# Side-chain substitutions in a nanobody modelled against a DUF1659 protein

The starting design is a nanobody (VHH) of 120 residues that sits against a helical surface and an adjoining strand of its target, a DUF1659 domain-containing protein from *Caldicellulosiruptor*. Nothing here has been assayed: all structures and effects on binding are a model's predictions.

The target sequence, which may be a single domain of that protein, is: MAANPLTGNLLIKLQNGTTSTGKIRVKTLSYDIRPDAQDLDVYQVAQAIASLQTKPLYAIIRQNNFELVY

The starting design is: QVQLVESGGGLVQAGGSLRLSCAASGSDSILFVMGWYRQAPGKQRELVAAILSTGLTLYGDFVKGRFTISRGNAKNTVYLQMNSLSVEDTAVYYCAAAESLAPGVFKGYWGQGTQVTVSS

The predicted pose of the binder on its target:
């Protein structure tokens, strides 16, 4: 059995105001990326993309999916 | 100062293809990331595709393999090949770039936009 990469996703979470109780609302941008991209490159591109946004950066999350093959 | 010039927009029928081009001037070095955003009427601007100086590509979820971003032979030139277009792809497409000023510090640039209209 092997784990074949299927997809990688980059999630950029932006601050999108606050609730009436003061919790930060979050807007999430999602992009497809190569699953074998290095973390530093992914982080830097997320920072570059955020520089083009009007909302402050909240978090950067990377997700990878794999297919298990028998 | 970096300036971005887009071309290649226009009117196309659904199922058709277009190739957008963007060239950056005013920088002798390779820009860290170049890419394309789009904005349809009444919608927020969204990233379509980006390509890093390392060759890493990113695509918006809605692309679903229909578009391909690539670098041209000329320095700081990128193309967006758009296939299988639908009316939902109608938007103004903006070239965008980020210049690395220091580790973790970027300056962003926008083009003027080129209209893509997909008719049914």
């Amino acid at each position: 059995m092997a784990a074949n990469p299927l997809t990688g996703n980059l999630l950029i979470k932006l601050q999108n105001g606050t609730t009436s109780t003061g919790k930060i609302r979050v807007k999430t941008l999602s992009y497809d990326i190569r699953p074998d991209a290095q973390d530093l490159d992914v982080y830097q591109v997320a920072q570059a993309i955020a520089s083009l946004q009007t909302k402050p950066l909240y978090a950067i999350i990377r997700q990878n999916n794999f297919e298990l093959v028998y | 100062q970096v300036q971005l010039v887009e071309s290649g927009g226009g009117l196309v029928q659904a199922g058709g293809s277009l190739r957008l081009s963007c060239a950056a001037s005013g920088s002798d070095s390779i820009l860290f990331v170049m890419g394309w955003y789009r904005q349809a009427p009444g919608k927020q601007r969204e990233l379509v595709a980006a390509i890093l100086s390392t060759g890493l590509t990113l695509y918006g979820d809605f692309v679903k393999g229909r578009f391909t971003i690539s670098r041209g032979n000329a320095k700081n030139t990128v193309y967006l090949q758009m296939n299988s277009l639908s009316v939902e792809d109608t938007a103004v497409y903006y070239c965008a770039a980020a210049e690395s000023l220091a580790p973790g510090v970027f300056k962003g640039y926008w083009g003027q936009g080129t209209q893509v209209t997909v008719s049914s």

Residues are numbered sequentially along each chain, without an antibody numbering scheme. In the binder's CDR2, L52 lies against target V45, L56 against target A37 and D41, and L58 against target Y31, I33 and V45, while Y59 forms a main-chain hydrogen bond with target D32. Binder F32 in CDR1 and A98 and F106 in CDR3 gather around target A48. The framework also takes part: binder Y37 and W110 meet target L52, binder L47 meets target Y31, and binder Q44 and D61 hydrogen-bond to target K27 and S30, respectively.

Each candidate is made from, and compared with, the best design so far, called the parent sequence. All substitutions are in the binder.

## 1. L58D

L58D appears to impair predicted binding to the target. The leucine rests against target Y31, I33 and V45, a nonpolar patch where strand meets helix. The aspartate candidate cannot be placed reliably, but burying a carboxylate here would probably strip it of water without supplying a compensating charge. The starting design remains the parent sequence.

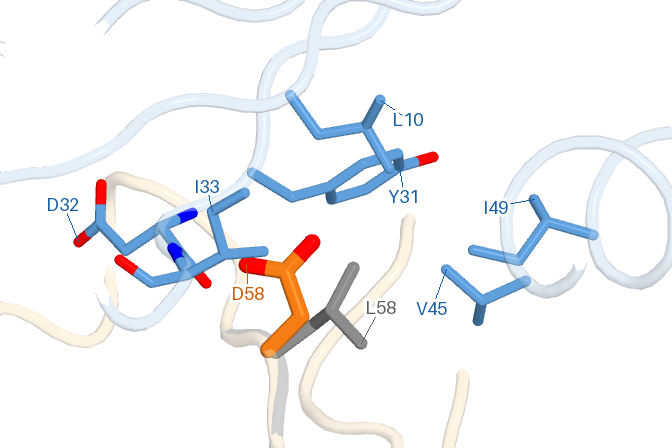
L58D laid onto the earlier design's pose, with the old side chain in gray, the new one in orange and target residues, including Y31, I33 and V45, in blue. Dashes in these pictures mark polar contacts in a single prediction; some don't hold up in repeat predictions, and the text doesn't count them.

## 2. G104Q

Introducing G104Q into the binder leaves its predicted affinity about the same. This CDR3 glycine only grazes target Q47. The arrangement with glutamine is uncertain, although a flexible polar side chain at the rim could simply face solvent. The substitution is not kept.

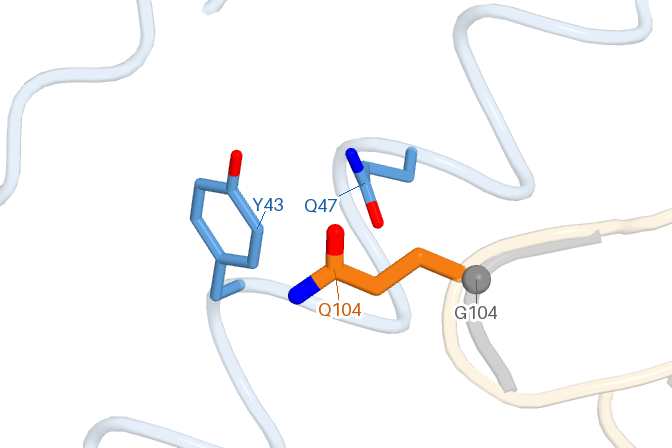
G104Q beside target Y43 and Q47.

## 3. G104N

Against the parent sequence, G104N likely ties on modelled binding. Asparagine keeps the glycine's faint contact with target Q47 and also brushes target Y43 and Q44. Such glancing contacts presumably bury too little surface to matter, and glycine stays.

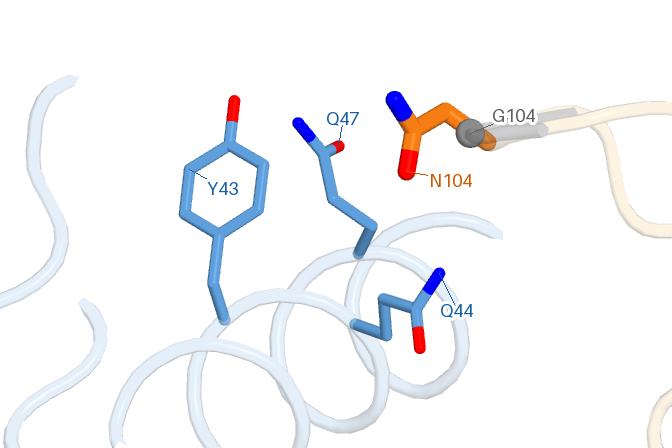
G104N with target Y43, Q44 and Q47.

## 4. F106Y

Modelling F106Y suggests essentially unchanged binding. The CDR3 phenylalanine lies against target Q47 and A48. Tyrosine preserves the aromatic ring and adds a hydroxyl, so it may cover the same surface, though no dependable structure confirms this. The parent sequence is unaltered.

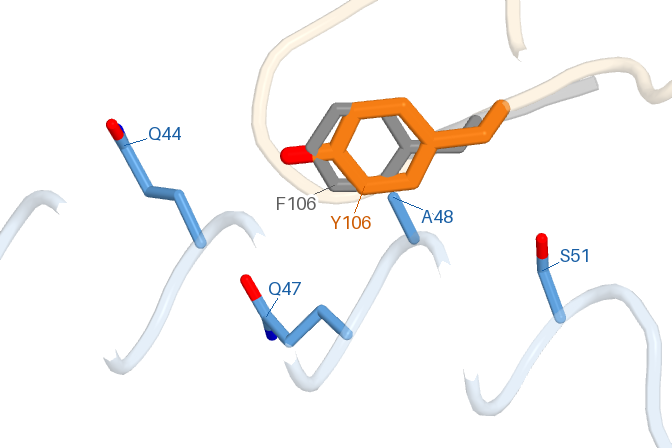
F106Y near target Q44, Q47, A48 and S51.

## 5. Y59H

In a word, the predicted effect of Y59H is neutral. Tyrosine and histidine both hydrogen-bond to target D32 through backbone atoms on each side. A bond of this kind needs no particular side chain, which plausibly explains the tolerance. Tyrosine is retained.

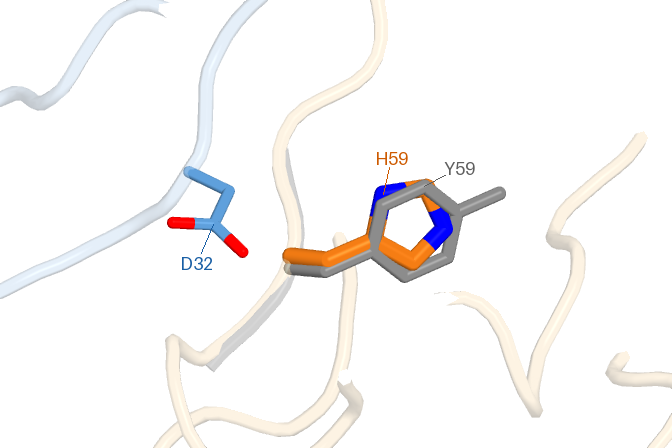
Y59H next to target D32.

## 6. F32R

F32R appears to improve computed binding to the target. Phenylalanine leans on target Q44 and A48, whereas arginine only skims target Q44. The gains lie elsewhere: binder V33 now meets target V45, and binder T54 both contacts and hydrogen-bonds to target D41. Replacing the ring may let neighbouring residues settle closer to the helix, since arginine itself shows no salt bridge. This candidate becomes the parent sequence.

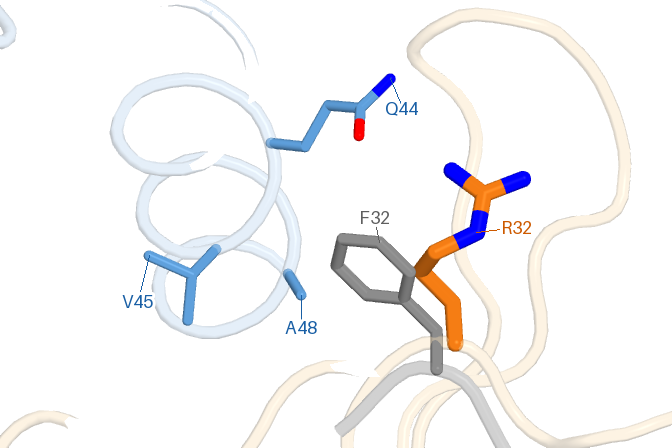
F32R with target Q44, V45 and A48.

## 7. L56H

Introducing L56H lowers the binder's predicted affinity. Leucine covers target A37, D41 and V42, a surface that is largely nonpolar apart from the aspartate. The histidine candidate has no well-defined placement, but its polar ring may be a poorer match for the alanine and valine. It is set aside.

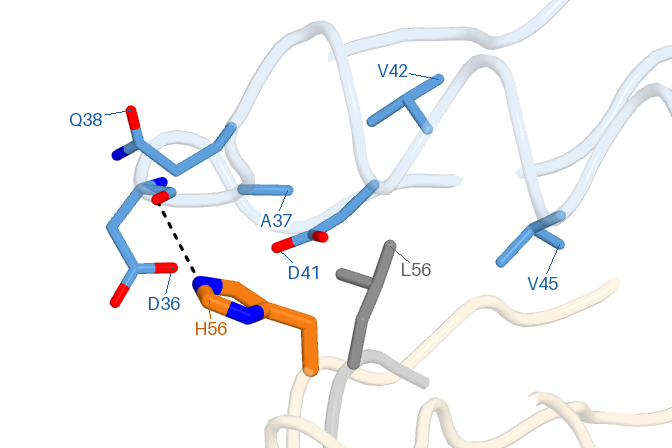
L56H among target residues including A37, D41, V42 and V45.

## 8. Y59F

Against the parent sequence, Y59F is predicted to tie on binding. With R32 present, binder Y59 makes only light contact with target Y31 and D32, and phenylalanine restores the main-chain hydrogen bond to target D32. Recovering that bond while losing the hydroxyl makes no evident net difference, so the substitution is not carried forward.

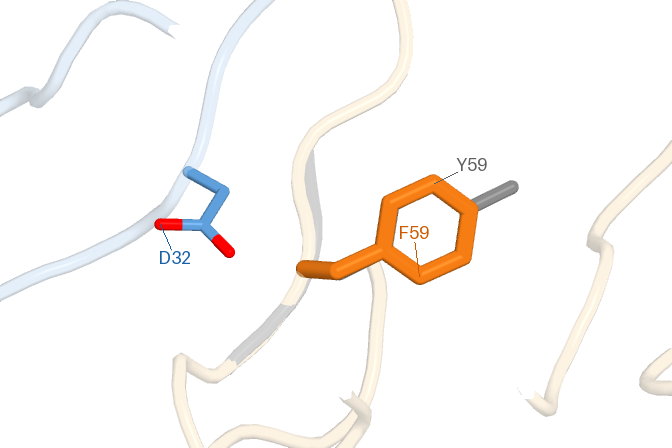
Y59F beside target D32.

## 9. A98I

Modelling A98I suggests little change in binding. The CDR3 alanine contacts target A48, and isoleucine extends to target L52 as well. Binder F106 also gains target S51, but binder V33 loses its contact with target A48. These changes may offset one another, and the parent sequence keeps alanine.

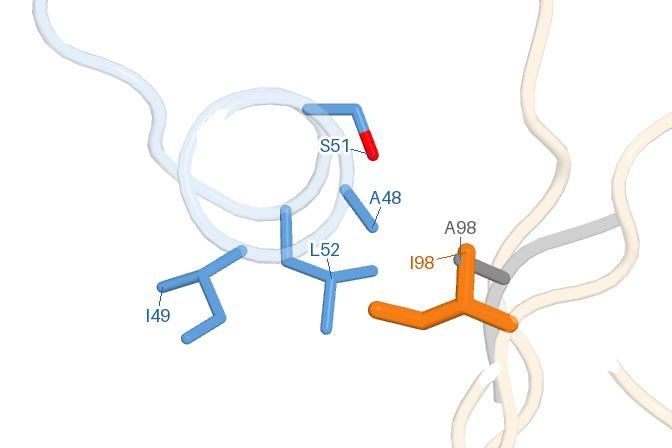
A98I facing target A48, I49, S51 and L52.

## 10. L56V

In a word, predicted binding with L56V is worse. Valine is hydrophobic like leucine, but it is shorter and branches closer to the backbone, so it may fail to span target A37, D41 and V42. This remains an inference because its contacts cannot be assigned with confidence. The substitution is dropped.

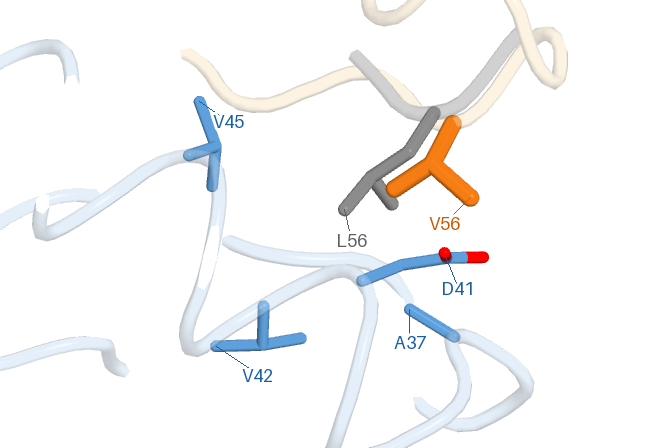
L56V with target A37, D41, V42 and V45.

## 11. G104S

G104S appears to impair modelled binding severely. Glycine has only a marginal contact with target Q47, and the serine candidate yields no trustworthy complex, so the contacts do not explain the loss. A simple requirement for glycine does not fit either, as glutamine and asparagine are tolerated, albeit in the design without F32R. The parent sequence stands.

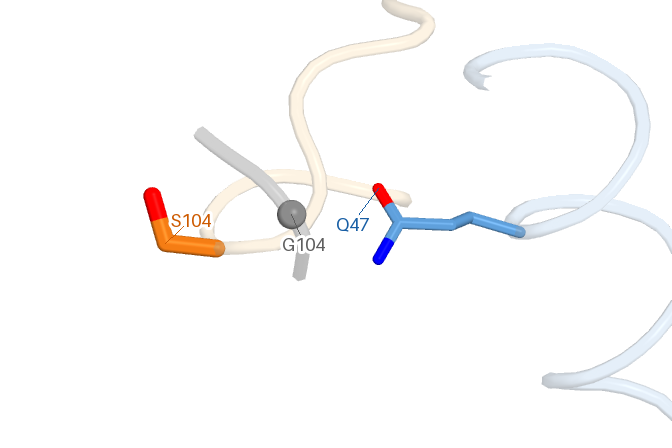
G104S near target Q47.

## 12. L56H and Y59M

Introducing L56H and Y59M together decreases the expected affinity. In the parent sequence, binder L56 covers target A37, D41 and V42, and binder Y59 brushes target Y31 and D32; where their replacements sit is unresolved. L56H is unfavorable alone and could account for the result, leaving the effect of Y59M unknown. Neither is kept.

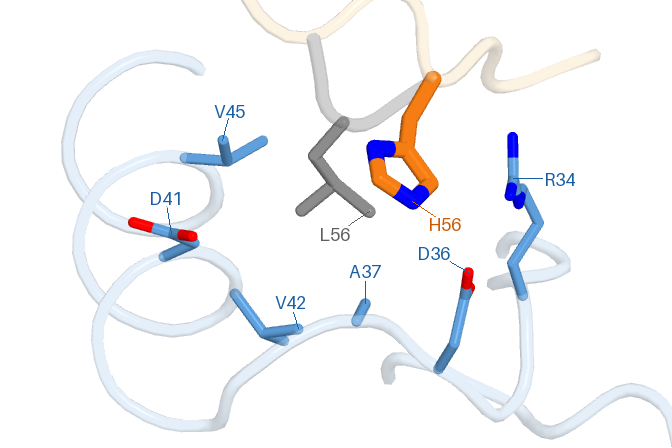
L56H with target residues including A37, D41, V42 and V45.

## 13. L58N

Against the parent sequence, L58N likely loses heavily on predicted binding. Asparagine is close to leucine in size but offers a polar amide to target Y31, I33 and V45, and no convincing arrangement emerges. Since both aspartate and uncharged asparagine fare poorly, loss of hydrophobic contact is a likelier common cause than charge alone. Leucine is retained.

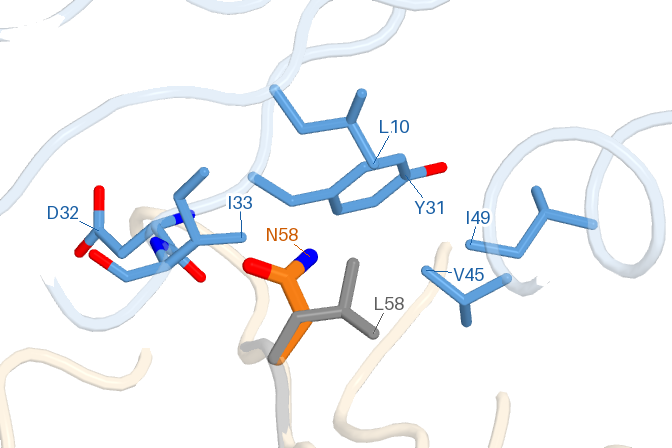
L58N laid onto the earlier design's pose, near target L10, Y31, I33, V45 and I49.

## 14. T54M

Modelling T54M suggests poorer binding to the target. This CDR2 threonine sits against target D41 and hydrogen-bonds to it. The candidate's geometry is uncertain, but a methionine side chain cannot donate that bond, and its extra length may be hard to accommodate. Threonine stays.

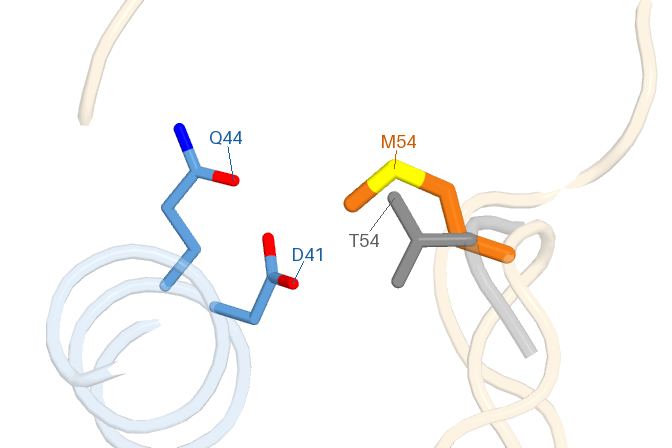
T54M beside target D41 and Q44.

## 15. L56M

In a word, predicted binding with L56M is better. Methionine touches the same target residues as leucine, A37, D41 and V42, so no new partner explains the gain. Its longer, unbranched side chain may conform more closely to this surface while remaining nonpolar. L56M joins F32R in the parent sequence.

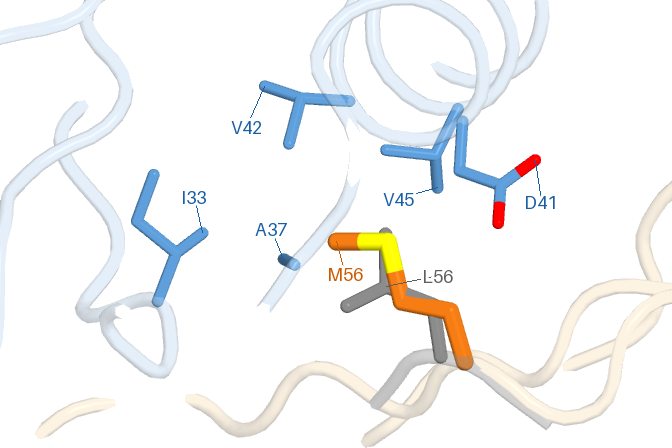
L56M with target I33, A37, D41, V42 and V45.

## 16. M56F

M56F appears to improve computed binding further. Phenylalanine keeps target A37 and D41 and exchanges target V42 for V45, while binder V33 gives up its own contact with target V45. A broad, rigid ring may cover this patch more effectively. Taken with the histidine, valine and methionine results, this suggests that the position rewards reach and hydrophobicity together. F56 is carried forward.

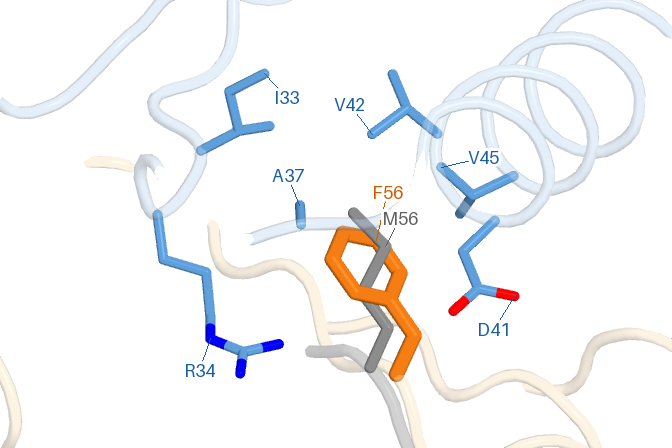
M56F among target residues including A37, D41, V42 and V45.

## 17. R32F

Introducing R32F, a return to the starting residue, decreases the predicted affinity. Phenylalanine presses against target Q44, which arginine only skims, but binder F106 loses its contact with that same glutamine. Arginine is thus preferred in both backgrounds, which suggests that closer contact at position 32 can come at the expense of the surrounding fit. The parent sequence keeps R32.

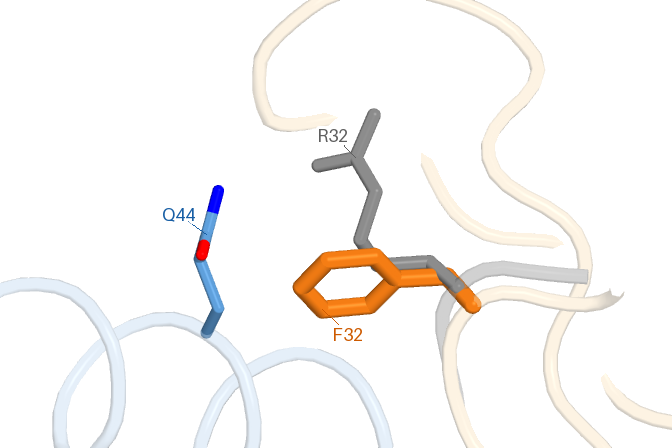
R32F next to target Q44.

## 18. V33M and A98V

Against the parent sequence, V33M with A98V likely wins on modelled binding. Both positions keep their contact with target A48, while binder M33 also reaches target I49 and binder V98 reaches target L52. Elsewhere, binder L52 gains target Q44, and binder D61 contacts target D32 and hydrogen-bonds to its backbone. In exchange, binder A96 loses target L52, and binder F106 loses target Q44 and A48.

The larger nonpolar side chains plausibly fill more space along the hydrophobic face of the helix, but neither is tested alone, so the credit belongs to the pair. Both are kept.

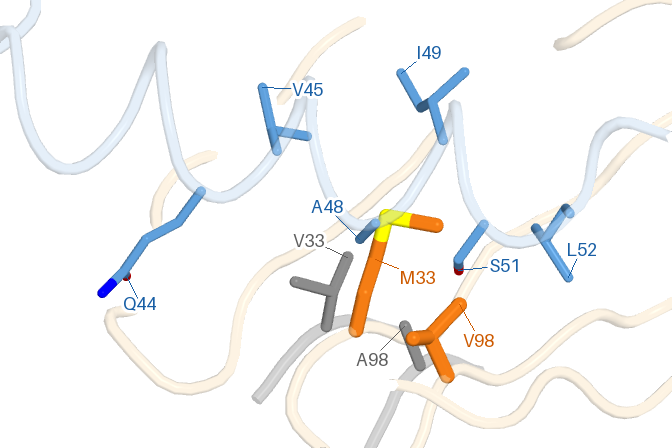
V33M and A98V with target residues including A48, I49 and L52.

## The final design

The best design is candidate 18, which differs from the start by F32R, V33M, L56F and A98V. It is predicted to bind far better than the starting design, and its interface is modelled with confidence.

Its sequence is: QVQLVESGGGLVQAGGSLRLSCAASGSDSILRMMGWYRQAPGKQRELVAAILSTGFTLYGDFVKGRFTISRGNAKNTVYLQMNSLSVEDTAVYYCAAVESLAPGVFKGYWGQGTQVTVSS

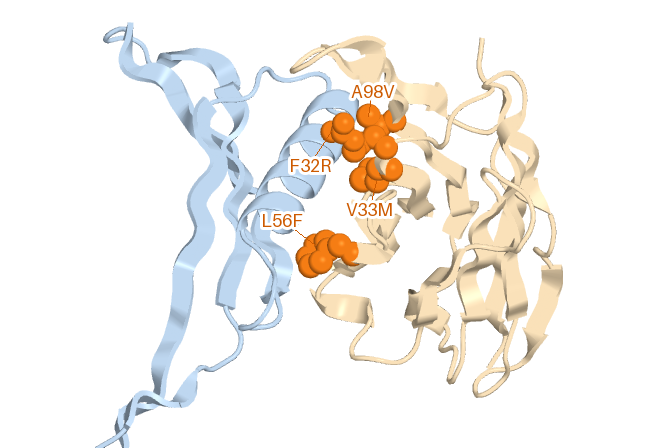
The whole final complex, with the target in pale blue, the binder in pale orange and the side chains that differ from the start as orange spheres.

## What the target wants from a binder

The predictions favor nonpolar coverage of the target's helical face and neighbouring strand, with clear preferences in CDR2. Binder position 58 favors leucine against target Y31 and V45, and aspartate and asparagine are best avoided there. Position 56 favors a large hydrophobic side chain over target A37, D41 and V45: phenylalanine leads methionine and then leucine, with valine and histidine behind. Position 54 favors threonine over methionine, probably for its hydrogen bond to target D41.

Further along the helix, the predictions favor binder M33 and V98 together over target A48, I49 and L52. Binder F106 lies against target Q47 and S51. In the framework, Y37 and W110 flank target L52, L47 meets target Y31, and D61 bonds to the backbone of target D32 despite their like charges, although no candidate tests these framework residues.

At the margins, binder position 32 does better with lightly engaged arginine than with phenylalanine. Aromatic exchanges at positions 59 and 106 bring no predicted gain, and position 104 is best left as glycine, with serine in particular to be avoided.